Minibinder mutations against a DUF2867 domain-containing protein from Burkholderiaceae

Target sequence: MSLLHTFLPEHQFSERHHIRVNASPARVLDMASQLHVTDFPVARLLLYLRAIPARIAAALGKPSARRIDARFGLHDFTVLGRDGDQEFALGLVGRFWESAGGLIHVEASAFRTFSEPDIAKLVMTFVARPEGADTLLTTRTCVHCSSTTALRRFTPYWILIRMPSGLIRRMMLQRIKQLAEADDAPLTRPE

Starting binder: SMTKKDEKNLKKFAKAVAKQSIKLAKEEVAKLKAEGKSPIDIGINTMAVVTDYVTNTTLMSMLQ

Here is the predicted structure of the unmutated complex.
């Protein structure tokens, strides 16, 4: 049984991308598991800018009214697990359509059974399949909405956030490919 | 490497995010004025709403 099926047996939204990597499945999955959102300069800049209003408030001796625990942060993913050299999974729970981020922290052990009204559960997986000397790395992002209300609110949000996803996901997979191939006699051909 | 379709989709995303950001800012200003907040408090909290939305939405787009 896959980690995806274990943690998210049903979902209404799915996105899939893949890349062929000239490295072992273990190496590819190790690189995928070590990639961080902060490895991308745009993410670092946005997180810096998000902190500015709170810094200004603090400099003026004012309290912040924003819910910090609901914000999307650097370490808000729950590591759901790893199945050898085959699969690695991350989870996220919340009301993603809310401007403050709407995140709810849920431990891996509680992720599958966690239940609240009008939430979305997200699982992101990386699956490594050997193909001769190469590995086919497939990444999937799947979302399950717990109610008709959550589905109605998340659907337009999903449509919005999908707009750049093809580009961003290709960039992420290409980065994993570069890292994985760097230690295994890398190919010298132009990309 | 960015295709022309990638550029079009990024522009659509940026425009949609900007439009929603303006709406959220106007709503926050109106709310805080009705609460009798100072102009400085309105400015700080409106910036927080906008920067939260832009950052969180863009980071979510990176997950799929």
């Amino acid at each position: 049984m896959s980690l995806l099926h274990t943690f998210l047996p049903e979902h209404q939204f799915s996105e899939r991308h893949h890349i062929r990597v000239n490295a072992s499945p273990a190496r590819v999955l190790d690189m995928a598991s070590q990639l961080h959102v902060t490895d991308f300069p745009v993410a670092r800049l946005l997180l810096y800018l998000r902190a500015i209003p709170a810094r200004i408030a603090a400099a003026l001796g004012k309290p912040s009214a924003r819910r910090i625990d609901a914000r999307f942060g650097l370490h808000d993913f729950t590591v759901l697990g790893r199945d050898g050299d085959q699969e690695f999974a991350l989870g996220l729970v919340g009301r993603f359509w809310e401007s403050a981020g709407g995140l709810i922290h849920v431990e891996a052990s509680a992720f599958r059974t966690f239940s609240e009204p009008d939430i979305a559960k997200l699982v992101m997986t990386f699956v490594a399949r050997p193909e001769g000397a190469d590995t086919l790395l497939t990444t999937r992002t799947c979302v399950h909405c717990s109610s008709t209300t959550a589905l109605r609110r998340f659907t337009p949000y999903w449509i919005l956030i999908r707009m750049p996803s093809g580009l961003i996901r290709r960039m992420m997979l290409q980065r994993i490919k570069q890292l994985a191939e760097a230690d295994d006699a890398p190919l010298t051909r132009p990309e | 490497s960015m295709t022309k379709k990638d550029e079009k989709n990024l522009k659509k995303f940026a425009k949609a995010v900007a439009k929603q950001s303006i709406k959220l800012a106007k709503e926050e200003v109106a709310k805080l004025k009705a609460e009798g907040k100072s102009p400085i408090d309105i400015g700080i909290n409106t910036m927080a709403v906008v920067t939260d939305y832009v950052t969180n939405t863009t980071l979510m787009s990176m997950l799929q």

All structures and effects on binding described here were computed, not measured.

1. The binder received phenylalanine in place of Met2, isoleucine in place of Phe13, aspartate in place of Ile40 and tryptophan in place of Leu63. Predicted affinity was much lower. Trp63 traded the target's Phe72 for its Val37 and Met124, while Ile13 lost target Met163. Excess bulk at 63 may have contributed.

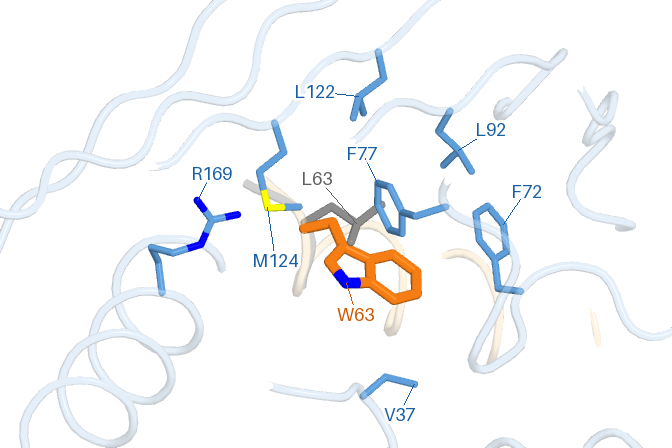
Tryptophan in place of Leu63 near target Val37, Phe77 and Met124, with the old side chain gray, the new one orange and target residues blue. Only one of the repeated predictions is pictured each time, with dashes for its possible hydrogen bonds; a bond that most other predictions lack is treated as absent in the text.

2. Alanine in place of Val17, valine in place of Thr57, phenylalanine in place of Met62 and isoleucine in place of Leu63 were predicted to improve binding. Val57 gave up a hydrogen bond to target Tyr157 but reached target Ile161. Phe62 exchanged the target's Ala43 for Val42 and Met172, and Ile63 exchanged its Phe72 for Leu122 and Met124. Fuller nonpolar packing probably helped, and this became the current lead.

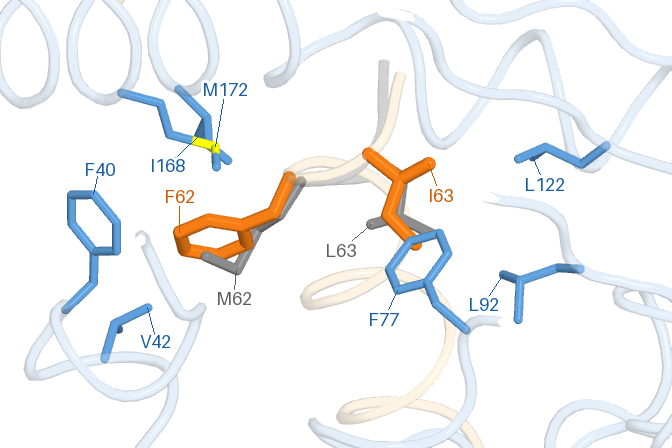
Phenylalanine in place of Met62 and isoleucine in place of Leu63, with target Phe40, Phe77, Leu122 and Met172.

3. With histidine in place of Leu10, glutamate in place of Leu24, and arginine in place of both Ile44 and Gln64, predicted affinity fell sharply. No reliable complex emerged. Leu10 had lain against target Pro164 and Leu167, and Ile44 against target Pro53, Ile56 and Ala57, greasy surfaces that presumably suited polar replacements poorly.

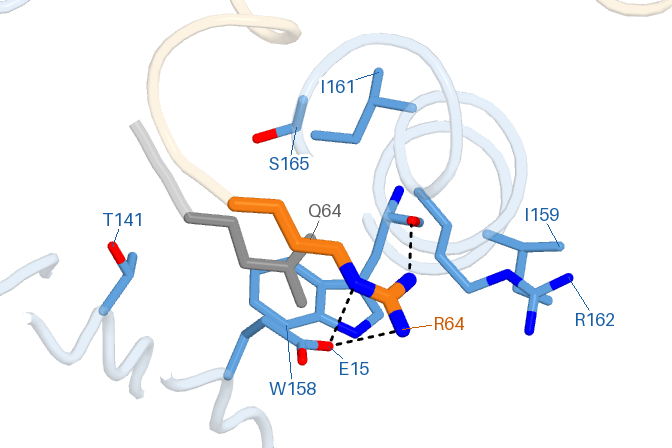
Arginine in place of Gln64, with target Glu15, Trp158 and Arg162.

4. This step put isoleucine in place of Phe13, leucine in place of Ile40, methionine in place of Asn56 and glutamate in place of Met60. It was predicted to impair binding severely, and the binder's placement was uncertain. Methionine could not reproduce Asn56's hydrogen bonds to the target backbone, and glutamate would bring charge among the target's Phe72, Phe96, Tyr157 and Ile161.

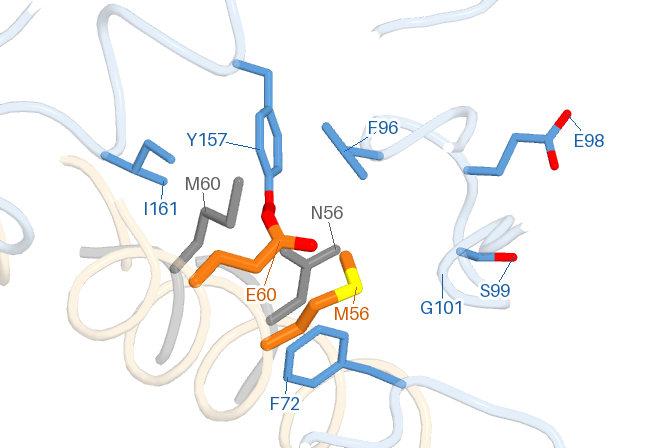
Methionine in place of Asn56 and glutamate in place of Met60, with target Phe72, Phe96 and Tyr157.

5. Phenylalanine in place of Leu24, alanine in place of Thr51 and isoleucine in place of Gln64 were predicted to boost binding. Phe24 and Ala51 settled against target Ser99 and Arg50, which their predecessors had only grazed. Ile64 lost the target's Glu15 and a hydrogen bond to its Arg162, but added Thr141 and kept Trp158 and Ile161, plausibly good neighbours for a nonpolar group. This became the current lead.

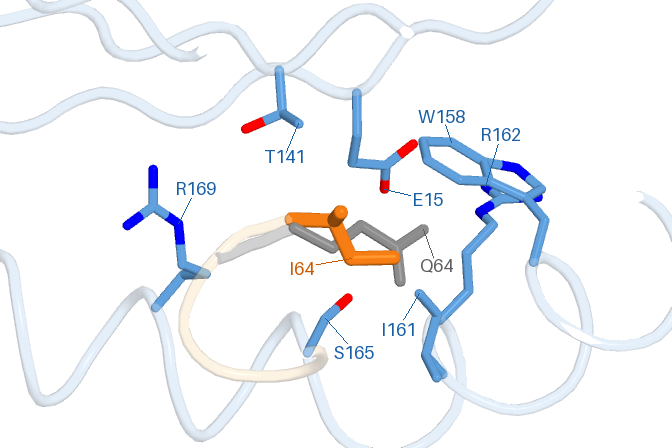
Isoleucine in place of Gln64, with target Thr141, Trp158 and Ile161.

6. Glutamate in place of both Asp6 and Ala51, isoleucine in place of Phe24 and glutamine in place of Ile63 gave lower predicted affinity. Glu6 preserved the salt bridge to target Arg170. However, Ile24 scarcely reached target Ser99, Glu51 shifted from target Arg50 to Leu49, and Gln63 lost target Leu122, suggesting looser packing.

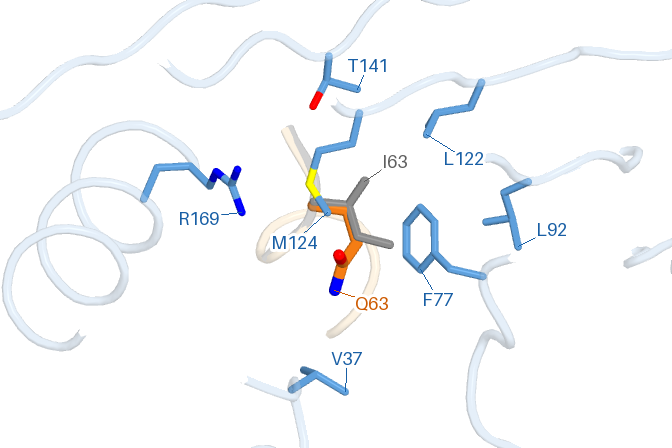
Glutamine in place of Ile63, with target Phe77, Leu122 and Thr141.

7. Arginine in place of Phe24, serine in place of Met47, asparagine in place of Val57 and leucine in place of Phe62 were predicted to diminish binding greatly. With no trustworthy pose, the cause was unclear. The mutations did remove Val57's nonpolar surface beside target Leu160 and Ile161, along with the ring that had filled the target's Phe40 pocket.

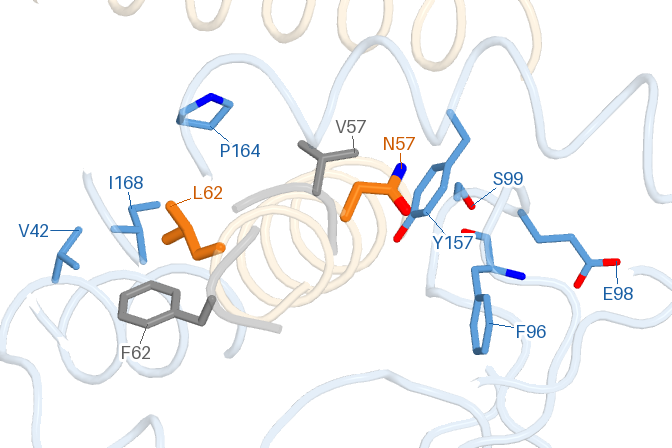
Leucine in place of Phe62 and asparagine in place of Val57, laid onto the earlier design's pose, with target Val42, Tyr157 and Ile168.

8. Next came leucine in place of Ile44, lysine in place of Asn45, and tyrosine in place of both Val57 and Ile63. Predicted affinity was far lower, with no dependable binding arrangement. Tyrosine may have been too large for the spaces Val57 and Ile63 had occupied beside target Tyr157 and Phe77, respectively.

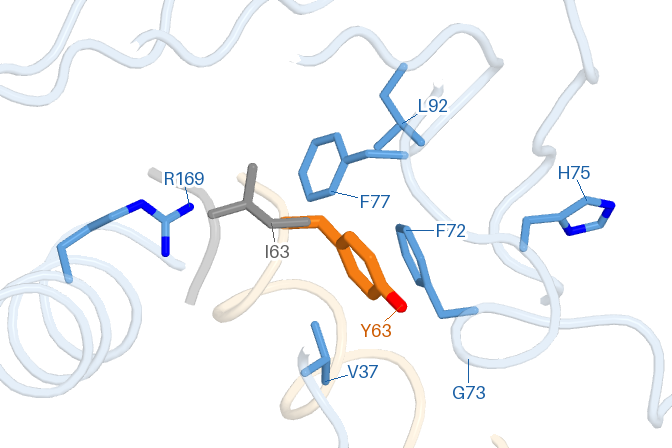
Tyrosine in place of Ile63, with target Phe72, Phe77 and Leu92.

9. Leucine in place of Phe24, methionine in place of Phe62 and glutamine in place of Ile64 were predicted to impair binding. All three restored starting residues, and each shed contacts. Leu24 had no lasting partner, Met62 lost target Val42 and Met172, and Gln64 lost target Thr141, Ser165 and the backbone hydrogen bond to His17.

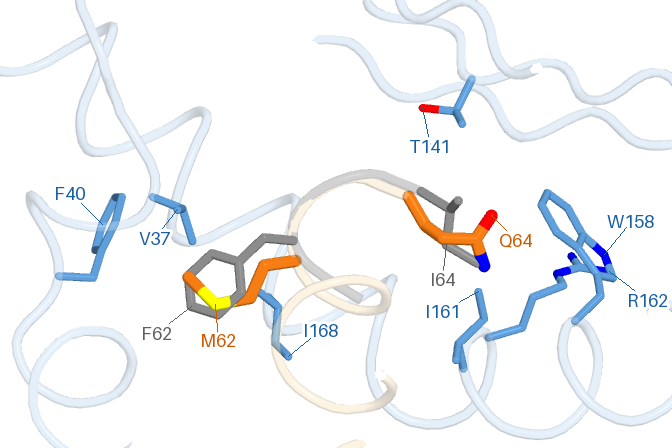
Glutamine in place of Ile64 and methionine in place of Phe62, with target Phe40, Trp158 and Ile168.

10. With arginine in place of Lys12, methionine in place of Phe24, serine in place of Asp52 and glutamine in place of Met60, predicted affinity was much lower. Ser52 forfeited salt bridges to target Arg66 and Arg71. Gln60 hydrogen-bonded to target Tyr157 but abandoned methionine's aromatic packing. These losses probably outweighed Arg12's closer contact with target Met163.

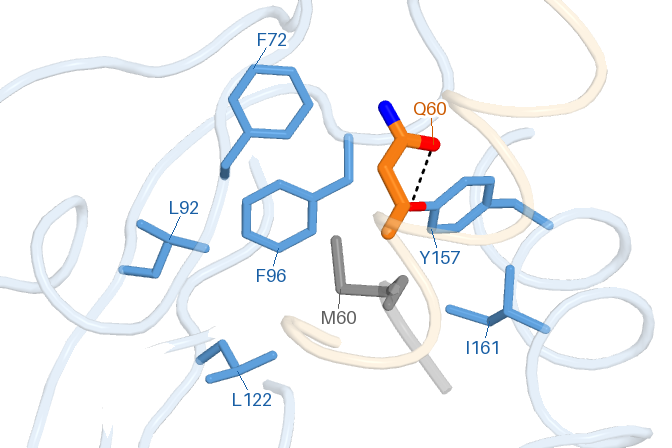
Glutamine in place of Met60, with target Phe72, Phe96 and Tyr157.

11. Tyrosine in place of both Phe13 and Asp52, with isoleucine in place of Met60, was predicted to diminish binding substantially. Tyr13 and Ile60 kept their predecessors' partners. Tyr52 touched more of the target, including Ile68 and Gly101, but lacked both salt bridges, suggesting that charge mattered more than bulk there.

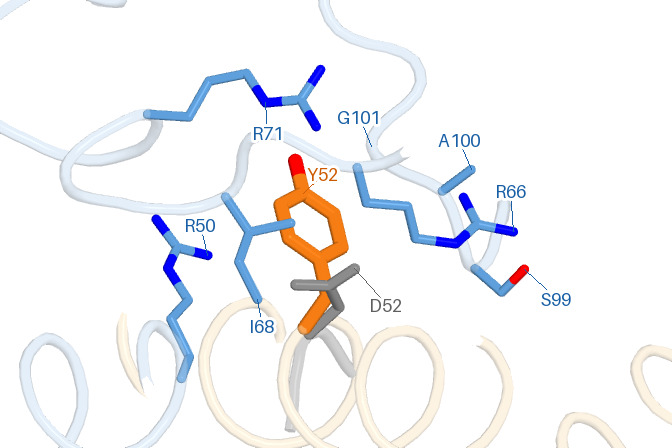
Tyrosine in place of Asp52, with target Arg50, Arg66 and Arg71.

12. This step introduced tryptophan in place of Leu10, histidine in place of Ala48, alanine in place of Val49 and valine in place of Thr55. Predicted affinity dropped steeply. Trp10 swapped target Leu167 for Ile168, and His48 added target Ala54 and Arg66. The binder's Ile44 left target Pro53 and Ile56, perhaps because the larger side chains shifted its helix.

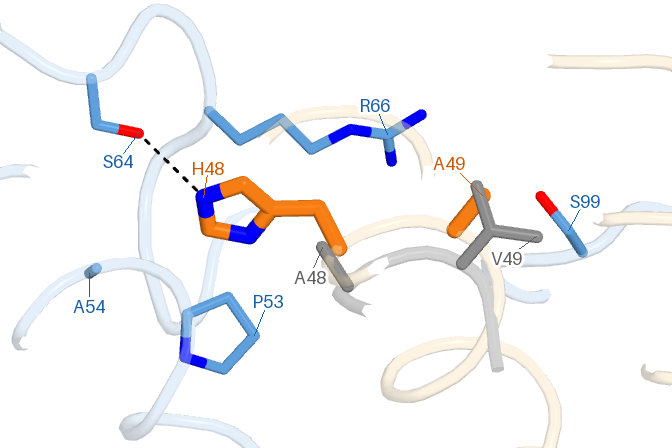
Histidine in place of Ala48 and alanine in place of Val49, with target Pro53, Ala54 and Arg66.

13. Leucine in place of Phe24, proline in place of Val57, alanine in place of Ile63 and glutamine in place of Ile64 were predicted to impair binding greatly. Ala63 retained only target Phe77, and Gln64 exchanged all of isoleucine's contacts for a hydrogen bond to target Arg169. Pro57 lost target Leu160 and may have distorted the binder's second helix.

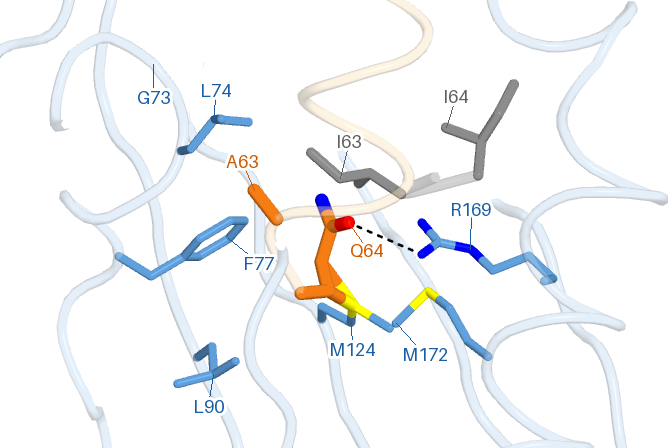
Glutamine in place of Ile64 and alanine in place of Ile63, with the old binder laid onto the new pose, near target Phe77, Met124 and Arg169.

14. Predicted affinity with threonine in place of Asn9, valine in place of Thr55, leucine in place of Ile63 and glutamine in place of Ile64 was lower. Leu63 traded target Leu122 for Met124 and gained a backbone hydrogen bond to target Arg169. Gln64 lost target Thr141 and Arg162, again consistent with isoleucine fitting that site better.

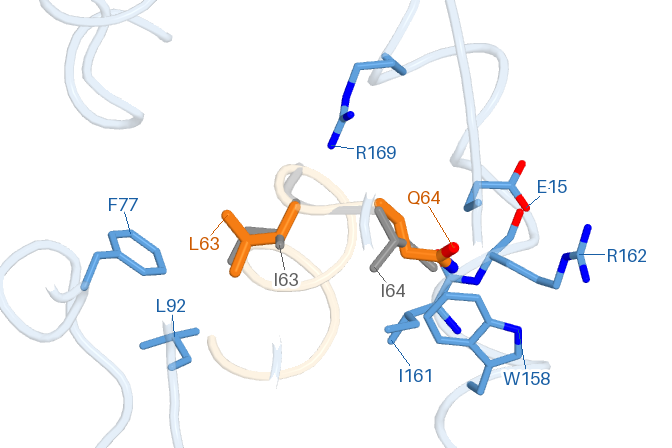
Glutamine in place of Ile64 and leucine in place of Ile63, with target Phe77, Trp158 and Arg162.

15. Leucine in place of Phe13, tyrosine in place of both Ile44 and Ile63, and asparagine in place of Met47 gave far lower predicted affinity. Tyr44 and Asn47 both lost their packing against target Pro53. Tyr63 left target Leu122 for Leu74 and Met124, another hint that a ring fitted poorly there.

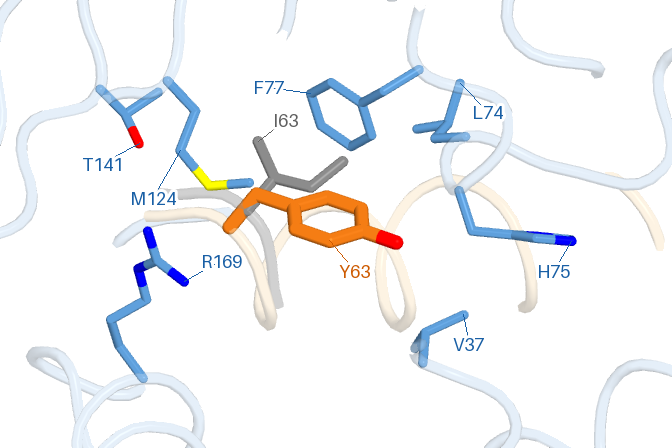
Tyrosine in place of Ile63, with target Leu74, Phe77 and Met124.

16. Tryptophan in place of Phe13, phenylalanine in place of Ala16, leucine in place of Met47 and serine in place of Asn56 were predicted to diminish binding markedly. Trp13 and Leu47 kept the same partners, and Phe16 rested on target Leu160. Ser56, probably too short, lost asparagine's hydrogen bonds to target Tyr157 and the backbone of Phe96, Glu98 and Ser99.

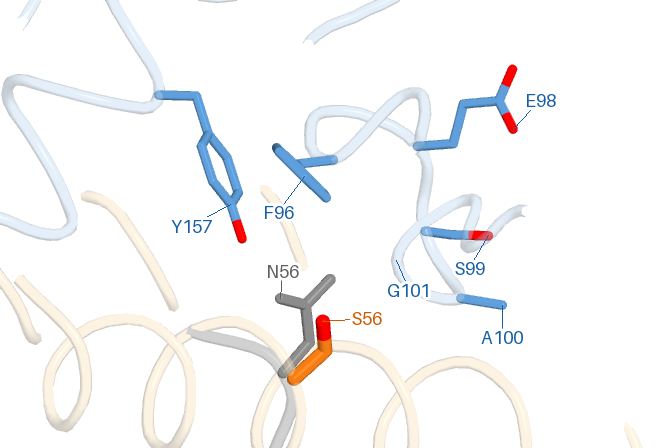
Serine in place of Asn56, with target Phe96, Glu98, Ser99 and Tyr157.

The best design came from step 5 and carried the mutations of steps 2 and 5. Its modelled interface was confident, and its predicted affinity was far higher than at the start.

Final binder: SMTKKDEKNLKKFAKAAAKQSIKFAKEEVAKLKAEGKSPIDIGINTMAVVADYVTNVTLMSFII

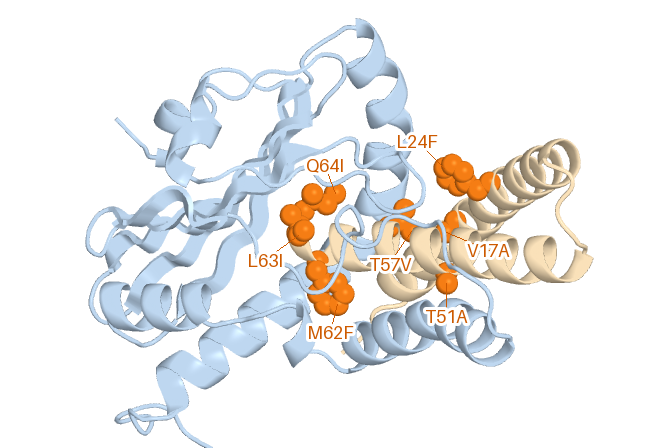
The whole final complex, with the target pale blue, the binder pale orange and side chains that differ from the start as orange spheres.

Because mutations always came in groups, preferences at single positions remain inferences. The predictions favor a nonpolar C-terminal end on the binder: Val57 against target Leu160 and Ile161, Met60 among the target's aromatic rings, Phe62 beside target Phe40 and Met172, Ile63 beside target Phe77 and Leu122, and Ile64 against target Trp158. They also favor two polar anchors, Asp52 for the target's Arg66 and Arg71, and Asn56 for its backbone at Phe96, Glu98 and Ser99. Further out, they favor nonpolar Leu10 and Phe13 near target Pro164, Ile44 and Met47 on target Pro53, and Phe24 on target Ser99. They argue against losing either anchor, putting charge into the greasy patches, or using proline or tyrosine at 57. At 63, they disfavor aromatic, polar and very small side chains alike.